# Design review of a minibinder against a phage nuclease domain protein

The target is the Phage-Barnase-EndoU-ColicinE5/D-RelE like nuclease 2 domain-containing protein.

Target sequence: MNVVISKNRVPIRLTDERWVHITEEHSEMAGYYFEILETIENPEVIYKGREGEFIAVKEIEKSKYIVVIYKETSKEDGFVITSFLTKRKKQLERRPKIWEK

Starting binder sequence: NERDKRIAKRLQKKLKKAKKELEKESKKVVKTVEKYQRKLKKAAKAGDFKAFRKAQKKLNKIHEKARAAGNKPLAKMARIVFVLAIMAWNAHQ

Predicted complex (target, then binder):
Amino acid sequence: MNVVISKNRVPIRLTDERWVHITEEHSEMAGYYFEILETIENPEVIYKGREGEFIAVKEIEKSKYIVVIYKETSKEDGFVITSFLTKRKKQLERRPKIWEK
Amino acid sequence: NERDKRIAKRLQKKLKKAKKELEKESKKVVKTVEKYQRKLKKAAKAGDFKAFRKAQKKLNKIHEKARAAGNKPLAKMARIVFVLAIMAWNAHQ
């Protein structure tokens, strides 16, 4: 299990069980474990999801974006929900932007 | 912990099955993925992040090529090797 600090200074957990789930649901993520952590710590932009989750986005290659969805349950605890790669970030741009590099 | 040990055991069984499927197609491909699995395990045990990431990137090229080519057994083998490698890395921290 690894923990990284969000832009709100909340520790965000990525458990081995959650990692297994991510790779089963979004198999393209299999080689990008550490990029999940780096994207939470150093995103390019963060959007707010409909149920209060945070959506961190970073371009890792030309037209290749990593999206990390995480939740802050308190000021002292949070966790990664899921992550995937996309070429299309326009749908995310409709959401409220709460942080930008 | 016991939950992580159960997950690892389940994934090792899946890896064995995927490996058998690939052996019918090409022994060279299986040997290459196994080489990177050994490098990842060694780096995890040593706490050598640079070596771990180097092997991870090499395997990712194989994984992404397999996905693009529609080679599902090879992509599955690589995916399981990645997951087991991260679990080993985290266990040795």

Every structure and binding effect described here is a computational prediction, not a measurement.

## 1. F49M/E64Y

On binder helix 3, F49 rests against target F34, while E64 makes a hydrogen bond to target Y32 and a salt bridge to K64. In silico, the variant underperforms the parent, meaning the best design so far, which changes only when a variant improves on it. M49 still reaches F34, but Y64 only grazes K64, so the lost polar contacts are the likelier cost.

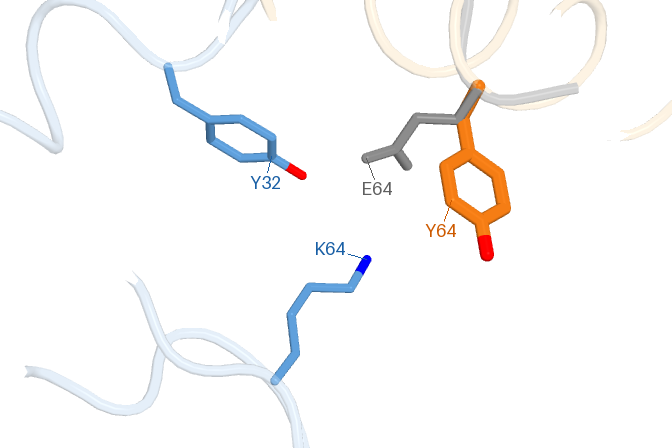
E64Y is shown with the old side chain in gray, the new one in orange, and target Y32 and K64 in blue. Here and below, any dashes link polar atoms that lie close in one sampled model; the discussion ignores those that don't recur across predictions.

## 2. R67N/R79L

R67, on binder helix 3, hydrogen-bonds to target S27 and lies against E28; R79, on helix 4, stretches across target T23, S27 and A30. The pair is computed to be unfavorable. L79 retains S27 and A30, whereas N67 loses its hold on the target, probably because asparagine is too short to span the gap.

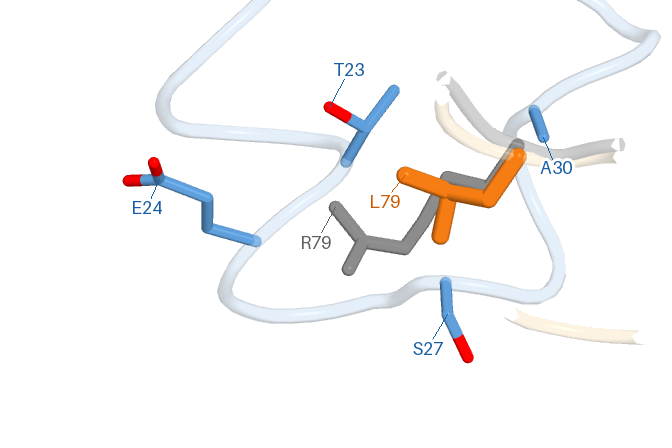
R79L is shown with target T23, E24, S27 and A30.

## 3. F49L/V83I

Binder F49 touches target F34, and V83, on helix 4, touches target T23. This variant is computed to be about level with the parent and is not carried forward. Both new side chains keep those partners, and binder R53 gains a salt bridge to target E38. Each site appears to tolerate a modest hydrophobic exchange.

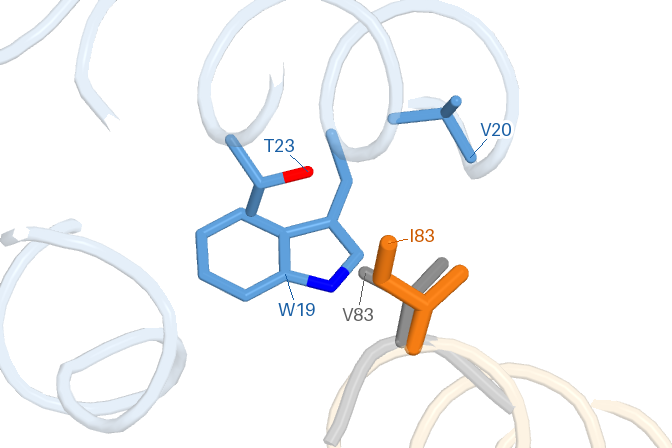
V83I appears beside target W19, V20 and T23.

## 4. R3L/E64D

R3, on binder helix 1, forms a salt bridge with target E17, while E64 links target Y32 and K64. The variant underperforms in silico. L3 and D64 make only glancing contact with those partners. Leucine lacks the charge and aspartate has less reach, so either replacement could be responsible.

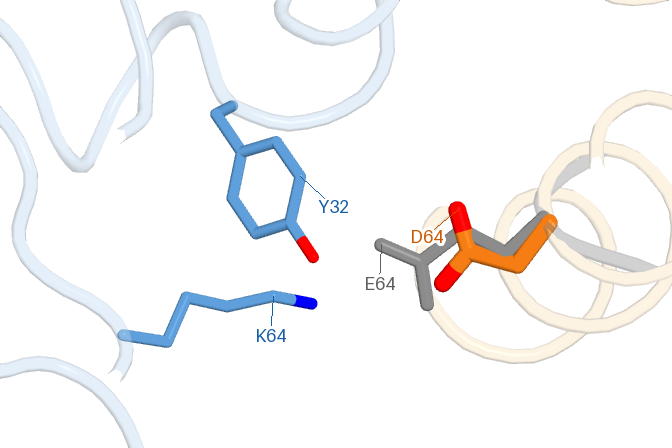
E64D is drawn with target Y32 and K64.

## 5. E64P/R67Q

These replacements lie a turn apart on binder helix 3, where E64 engages target Y32 and K64, and R67 engages target S27 and E28. Together they are computed to be strongly unfavorable. Q67 preserves the S27 hydrogen bond but lets go of E28, and P64 has no lasting partner. Proline, which lacks a backbone NH, may also disturb the helix.

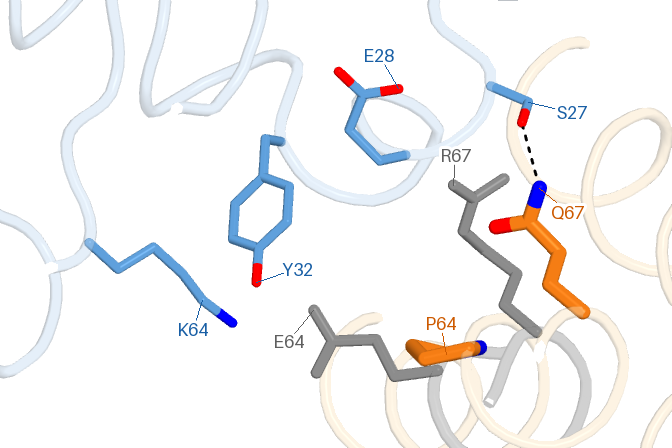
R67Q and E64P are shown with target S27, E28, Y32 and K64.

## 6. R67N/V83L

In the parent, R67 contacts target S27 and E28, and V83 contacts target T23. In silico, the variant underperforms by a wide margin. N67 again disengages. L83 spreads onto target W19 and V20, but binder R3 and I7 lose interactions with target E17. Leucine may nudge helix 1 aside, compounding the loss of arginine.

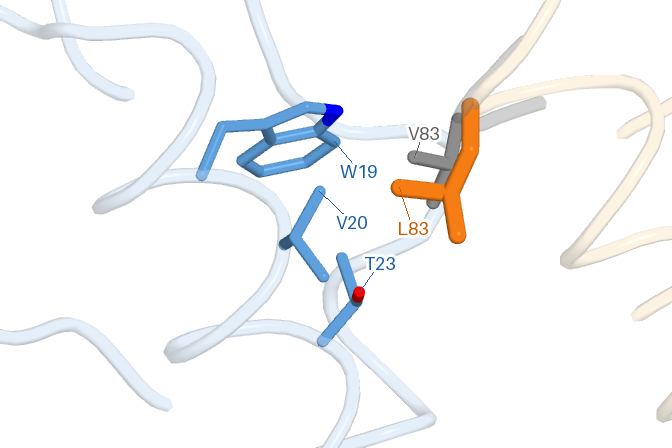
V83L appears with target W19, V20 and T23.

## 7. V83I/N90R

On binder helix 4, V83 meets target T23, and N90 hydrogen-bonds to target N2, D16 and Y33. The combination is computed to be unfavorable. I83 keeps T23, and R90 bonds to target D16, Y33 and the L14 backbone, but binder M87 loses D16 and I7 loses target E17. Since V83I is tolerated in variant 3, suspicion falls on the bulky arginine, despite its new salt bridge.

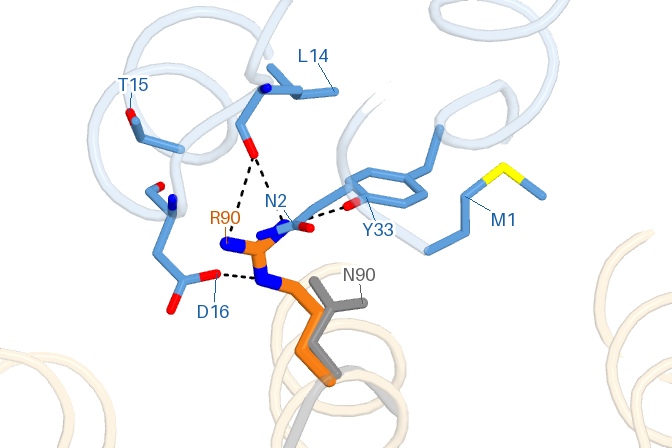
N90R is drawn among target M1, N2, L14, T15, D16 and Y33.

## 8. F49S/N60H

Binder F49 covers part of target F34, and N60, further along helix 3, hydrogen-bonds to target Y32. This variant greatly underperforms in silico. S49 no longer engages the target, and H60 leans on Y32 without the hydrogen bond. Unlike methionine or leucine, serine probably leaves F34 too exposed, though H60 may share the blame.

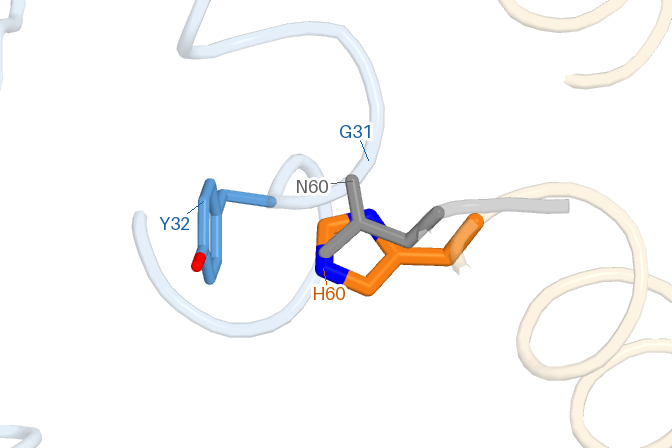
N60H is shown beside target G31 and Y32.

## 9. R53I/E64Q

Binder R53 lies along target F34 and pairs with E35, while binder E64 bonds to target Y32 and K64. Removing both charges is computed to be unfavorable. I53 keeps F34 and Q64 keeps Y32, but the salt bridges vanish, as does the hydrogen bond from binder N60 to Y32. Charge pairing along helix 3 therefore seems useful.

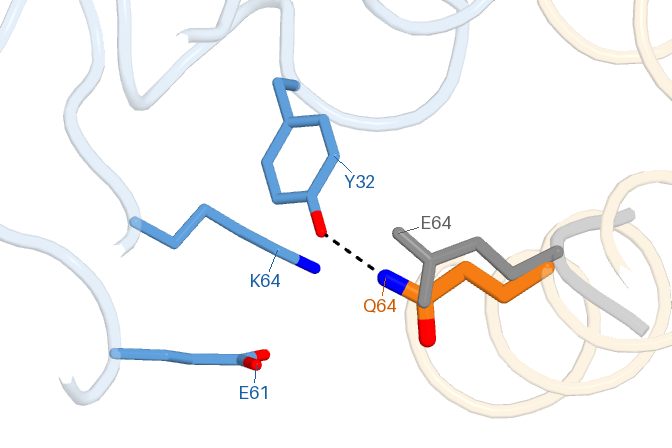
E64Q appears with target Y32, E61 and K64.

## 10. I7E/N60E

I7, on binder helix 1, sits against target E17, and N60 hydrogen-bonds to target Y32. The variant underperforms the parent in silico. E7 merely brushes target V20, and E60 touches Y32 without bonding to it. Beyond those losses, a glutamate at position 7 is plausibly repelled by the acidic E17.

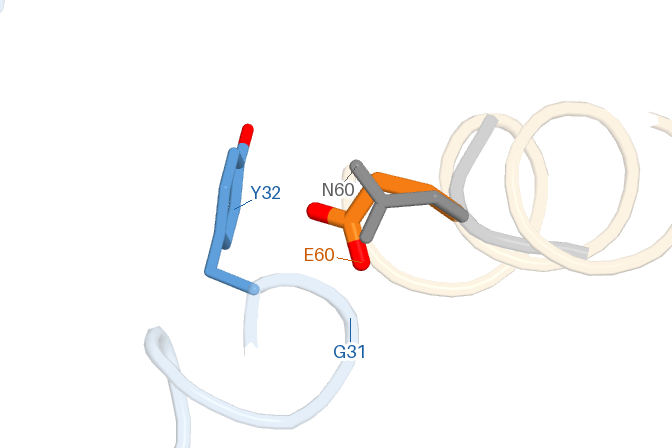
N60E is drawn with target G31 and Y32.

## 11. I86Y/M87N

On binder helix 4, I86 nestles among target W19, Y33 and F34, and M87 lies against target D16. These replacements are computed to be highly unfavorable. Y86 loses F34, N87 falls out of contact, and binder helix 1 loses interactions with target E17. Tyrosine may be too large for this aromatic patch, although its effect is not isolated.

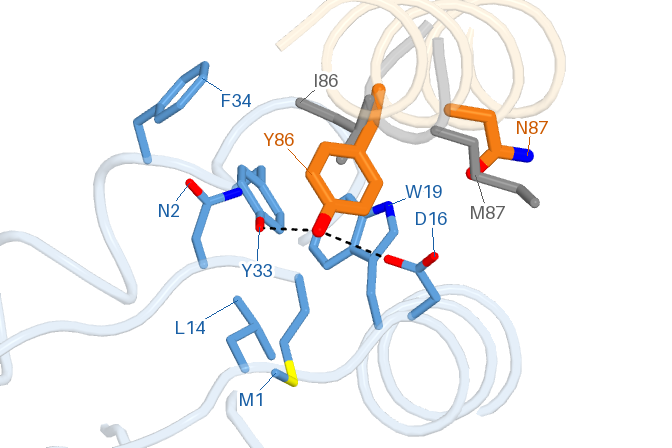
I86Y and M87N are shown with target residues including D16, W19, Y33 and F34.

## 12. I86L/N90R

Binder I86 contacts target W19, Y33 and F34, and binder N90 bonds to target N2, D16 and Y33. The variant underperforms severely in silico. L86 keeps its aromatic partners, while R90 forms a salt bridge with D16, which binder M87 again loses. The drop exceeds that of variant 7, hinting that leucine fits less well than isoleucine.

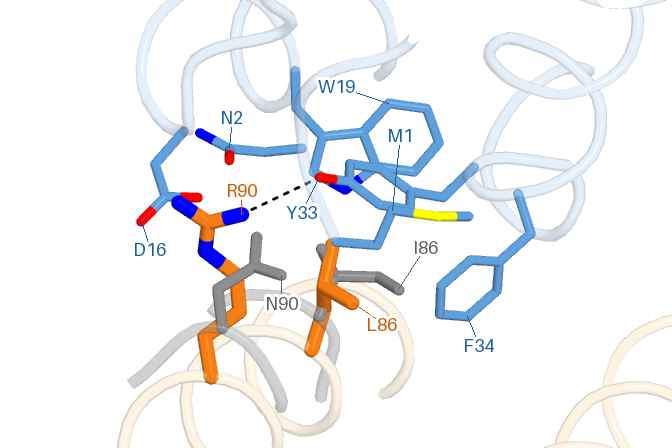
N90R and I86L appear with target N2, D16, W19, Y33 and F34.

## 13. Q56G/F82R

Q56, on binder helix 3, borders target F34; F82, on helix 4, covers target A30 and G31. The computed effect is strongly unfavorable. R82 adds hydrogen bonds to the backbone of A30 and G31, but G56 contacts nothing consistently, and binder N60 loses its bond to target Y32. Glycine may both leave a gap and loosen the helix.

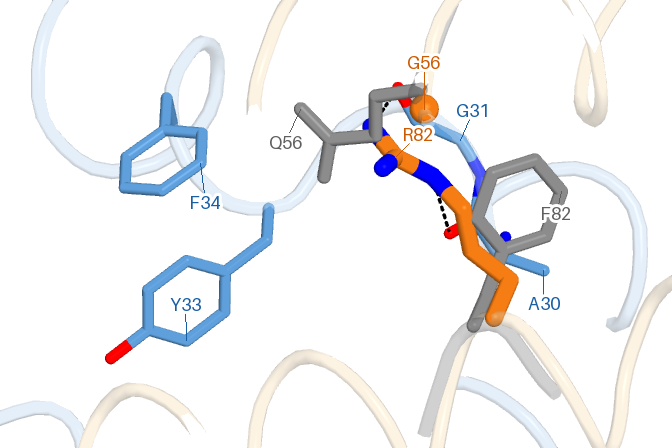
F82R and Q56G are drawn with target A30, G31, Y33 and F34.

## 14. Q56F/E64D

The parent's Q56 touches target F34, and its E64 bridges target Y32 and K64. In silico, this pair underperforms by a large amount. F56 reaches target G31, Y33 and F34, while D64 keeps the Y32 hydrogen bond but not the salt bridge. Binder N60 also loses its bond to Y32. The broader aromatic contact apparently cannot offset these losses, and may itself shift the fit.

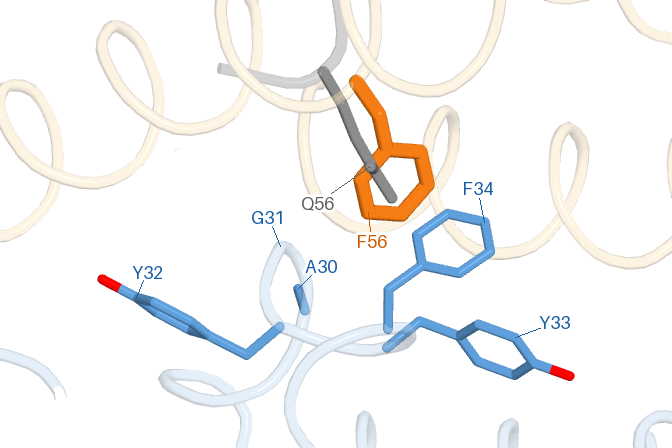
Q56F is shown with target A30, G31, Y32, Y33 and F34.

## 15. R79L/F82D

On binder helix 4, R79 spans target T23, S27 and A30, and F82 lies over target A30 and G31. The variant outperforms in silico and becomes the parent. L79 keeps the same partners, D82 accepts a hydrogen bond from the G31 backbone, and binder N60 settles against G31. A smaller side chain at 82 may suit this target loop better than a ring, though the two replacements are not separated here.

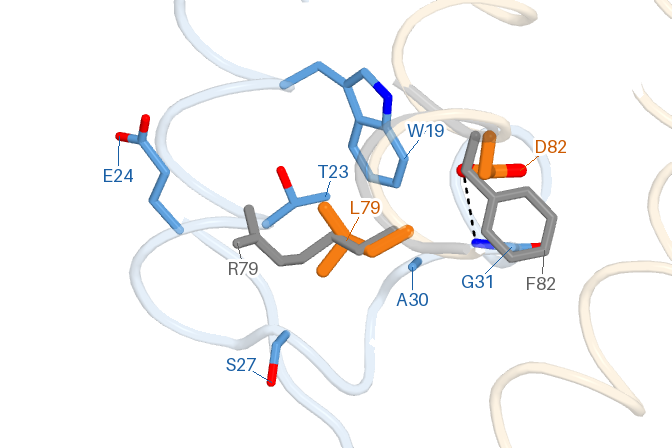
R79L and F82D appear with target W19, T23, E24, S27, A30 and G31.

## 16. V29D/L79R

V29, on binder helix 2, has no persistent target contact, while L79 touches target T23, S27 and A30. The pair is computed to be favorable, giving a new parent that carries D29, R79 and D82. D29 stays off the interface, and the restored R79 meets S27 and A30. On binder helix 1, R3, R10 and L11 gain contacts with target E17, E24 and V20, respectively. Contacts at the replaced sites do not explain the improvement.

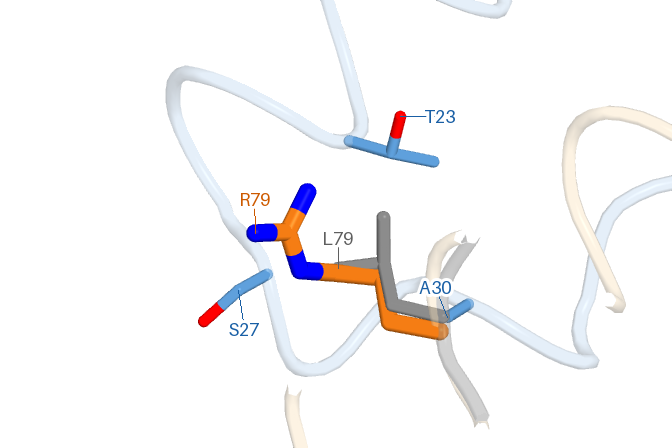
L79R is drawn beside target T23, S27 and A30.

## 17. I86L/M87N

Binder I86 sits among target W19, Y33 and F34, with binder M87 against target D16. This variant underperforms the new parent in silico. L86 retains its partners, but N87 only skims D16. Binder I7 and L11 lose target V20, and V83 loses W19, suggesting that the original pair helps seat the surrounding hydrophobic contacts.

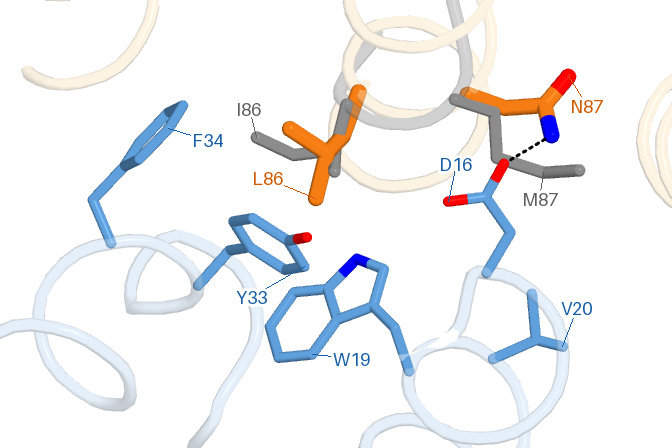
I86L and M87N are shown with target D16, W19, V20, Y33 and F34.

## 18. F52V/R53K

Binder F52 and R53 both flank target F34, and R53 also pairs with target E35. Shortening both is computed to be very unfavorable. Neither V52 nor K53 stays in contact with the target. Keeping hydrophobicity and charge appears insufficient without the reach and shape to enclose F34.

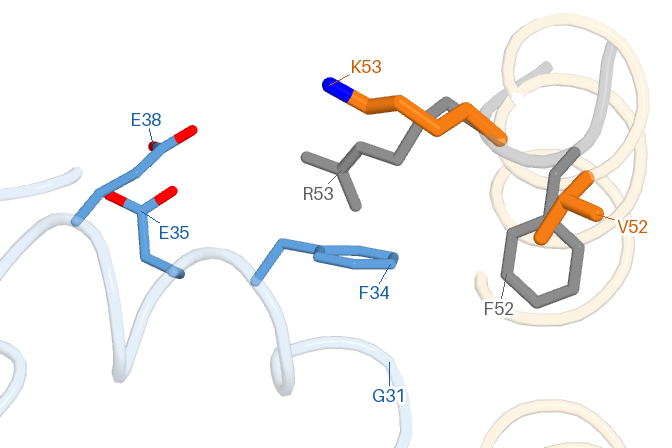
R53K and F52V appear with target G31, F34, E35 and E38.

## 19. L11V/D82A

L11, on binder helix 1, touches target V20, and D82 hydrogen-bonds to the target G31 backbone. The computed result is essentially unchanged, so the parent stays. V11 keeps V20, A82 rests on target A30, and binder N60 regains its bond to target Y32. The aspartate's hydrogen bond thus seems replaceable, and small size may matter more at position 82.

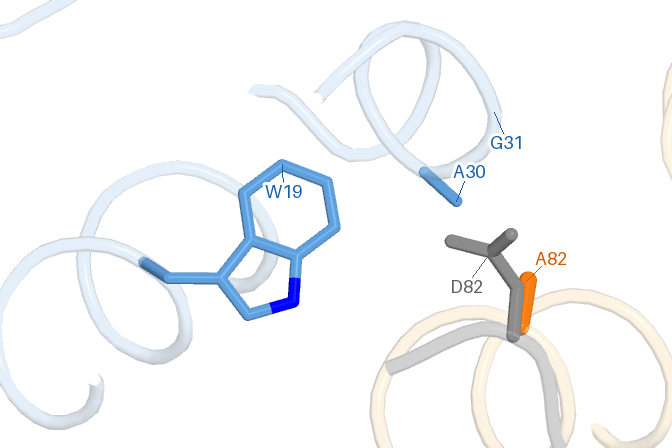
D82A is drawn with target W19, A30 and G31.

## The best design and what the target wants

The best design is variant 16, which differs from the start by V29D/F82D. It far outperforms the start in silico, and its interface is predicted with confidence.

Final binder sequence: NERDKRIAKRLQKKLKKAKKELEKESKKDVKTVEKYQRKLKKAAKAGDFKAFRKAQKKLNKIHEKARAAGNKPLAKMARIVDVLAIMAWNAHQ

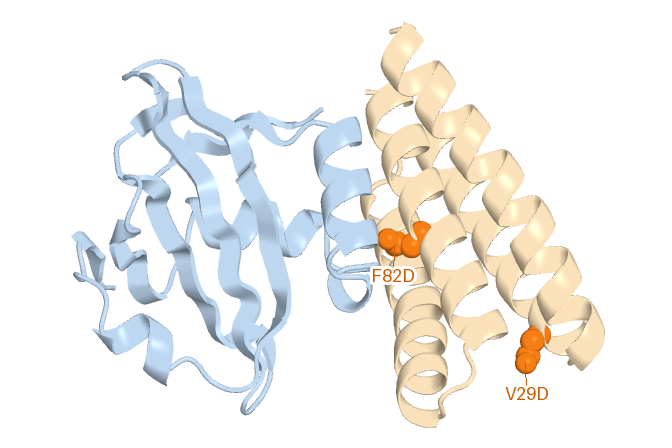
The final complex is shown with the target in pale blue, the binder in pale orange, and side chains that differ from the start as orange spheres.

The predictions favor a binder that surrounds target F34 with substantial side chains, here F49, F52, R53, Q56 and I86. Leucine appears acceptable at binder position 49, and isoleucine at 83. Against target W19, Y33 and D16, the favored binder set is I86, M87 and N90: a branched hydrophobe, a flexible one and a compact hydrogen-bonding amide.

Polar contacts seem to need reach as well as the matching chemistry. The models favor binder E64 for target Y32 and K64, R67 for target S27 and E28, and R53 for target E35, with asparagine retained at 60. Basic residues on helix 1 complement target E17 and E24. Opposite target A30 and G31, a small residue such as aspartate or alanine is preferred at binder position 82.

The predictions argue against proline or glycine in helix 3, much smaller side chains around target F34, extra bulk at binder positions 86 and 90, and an acid facing target E17. New contacts often fail to make up for lost ones. Because every variant combines two replacements, these preferences for individual positions remain inferences.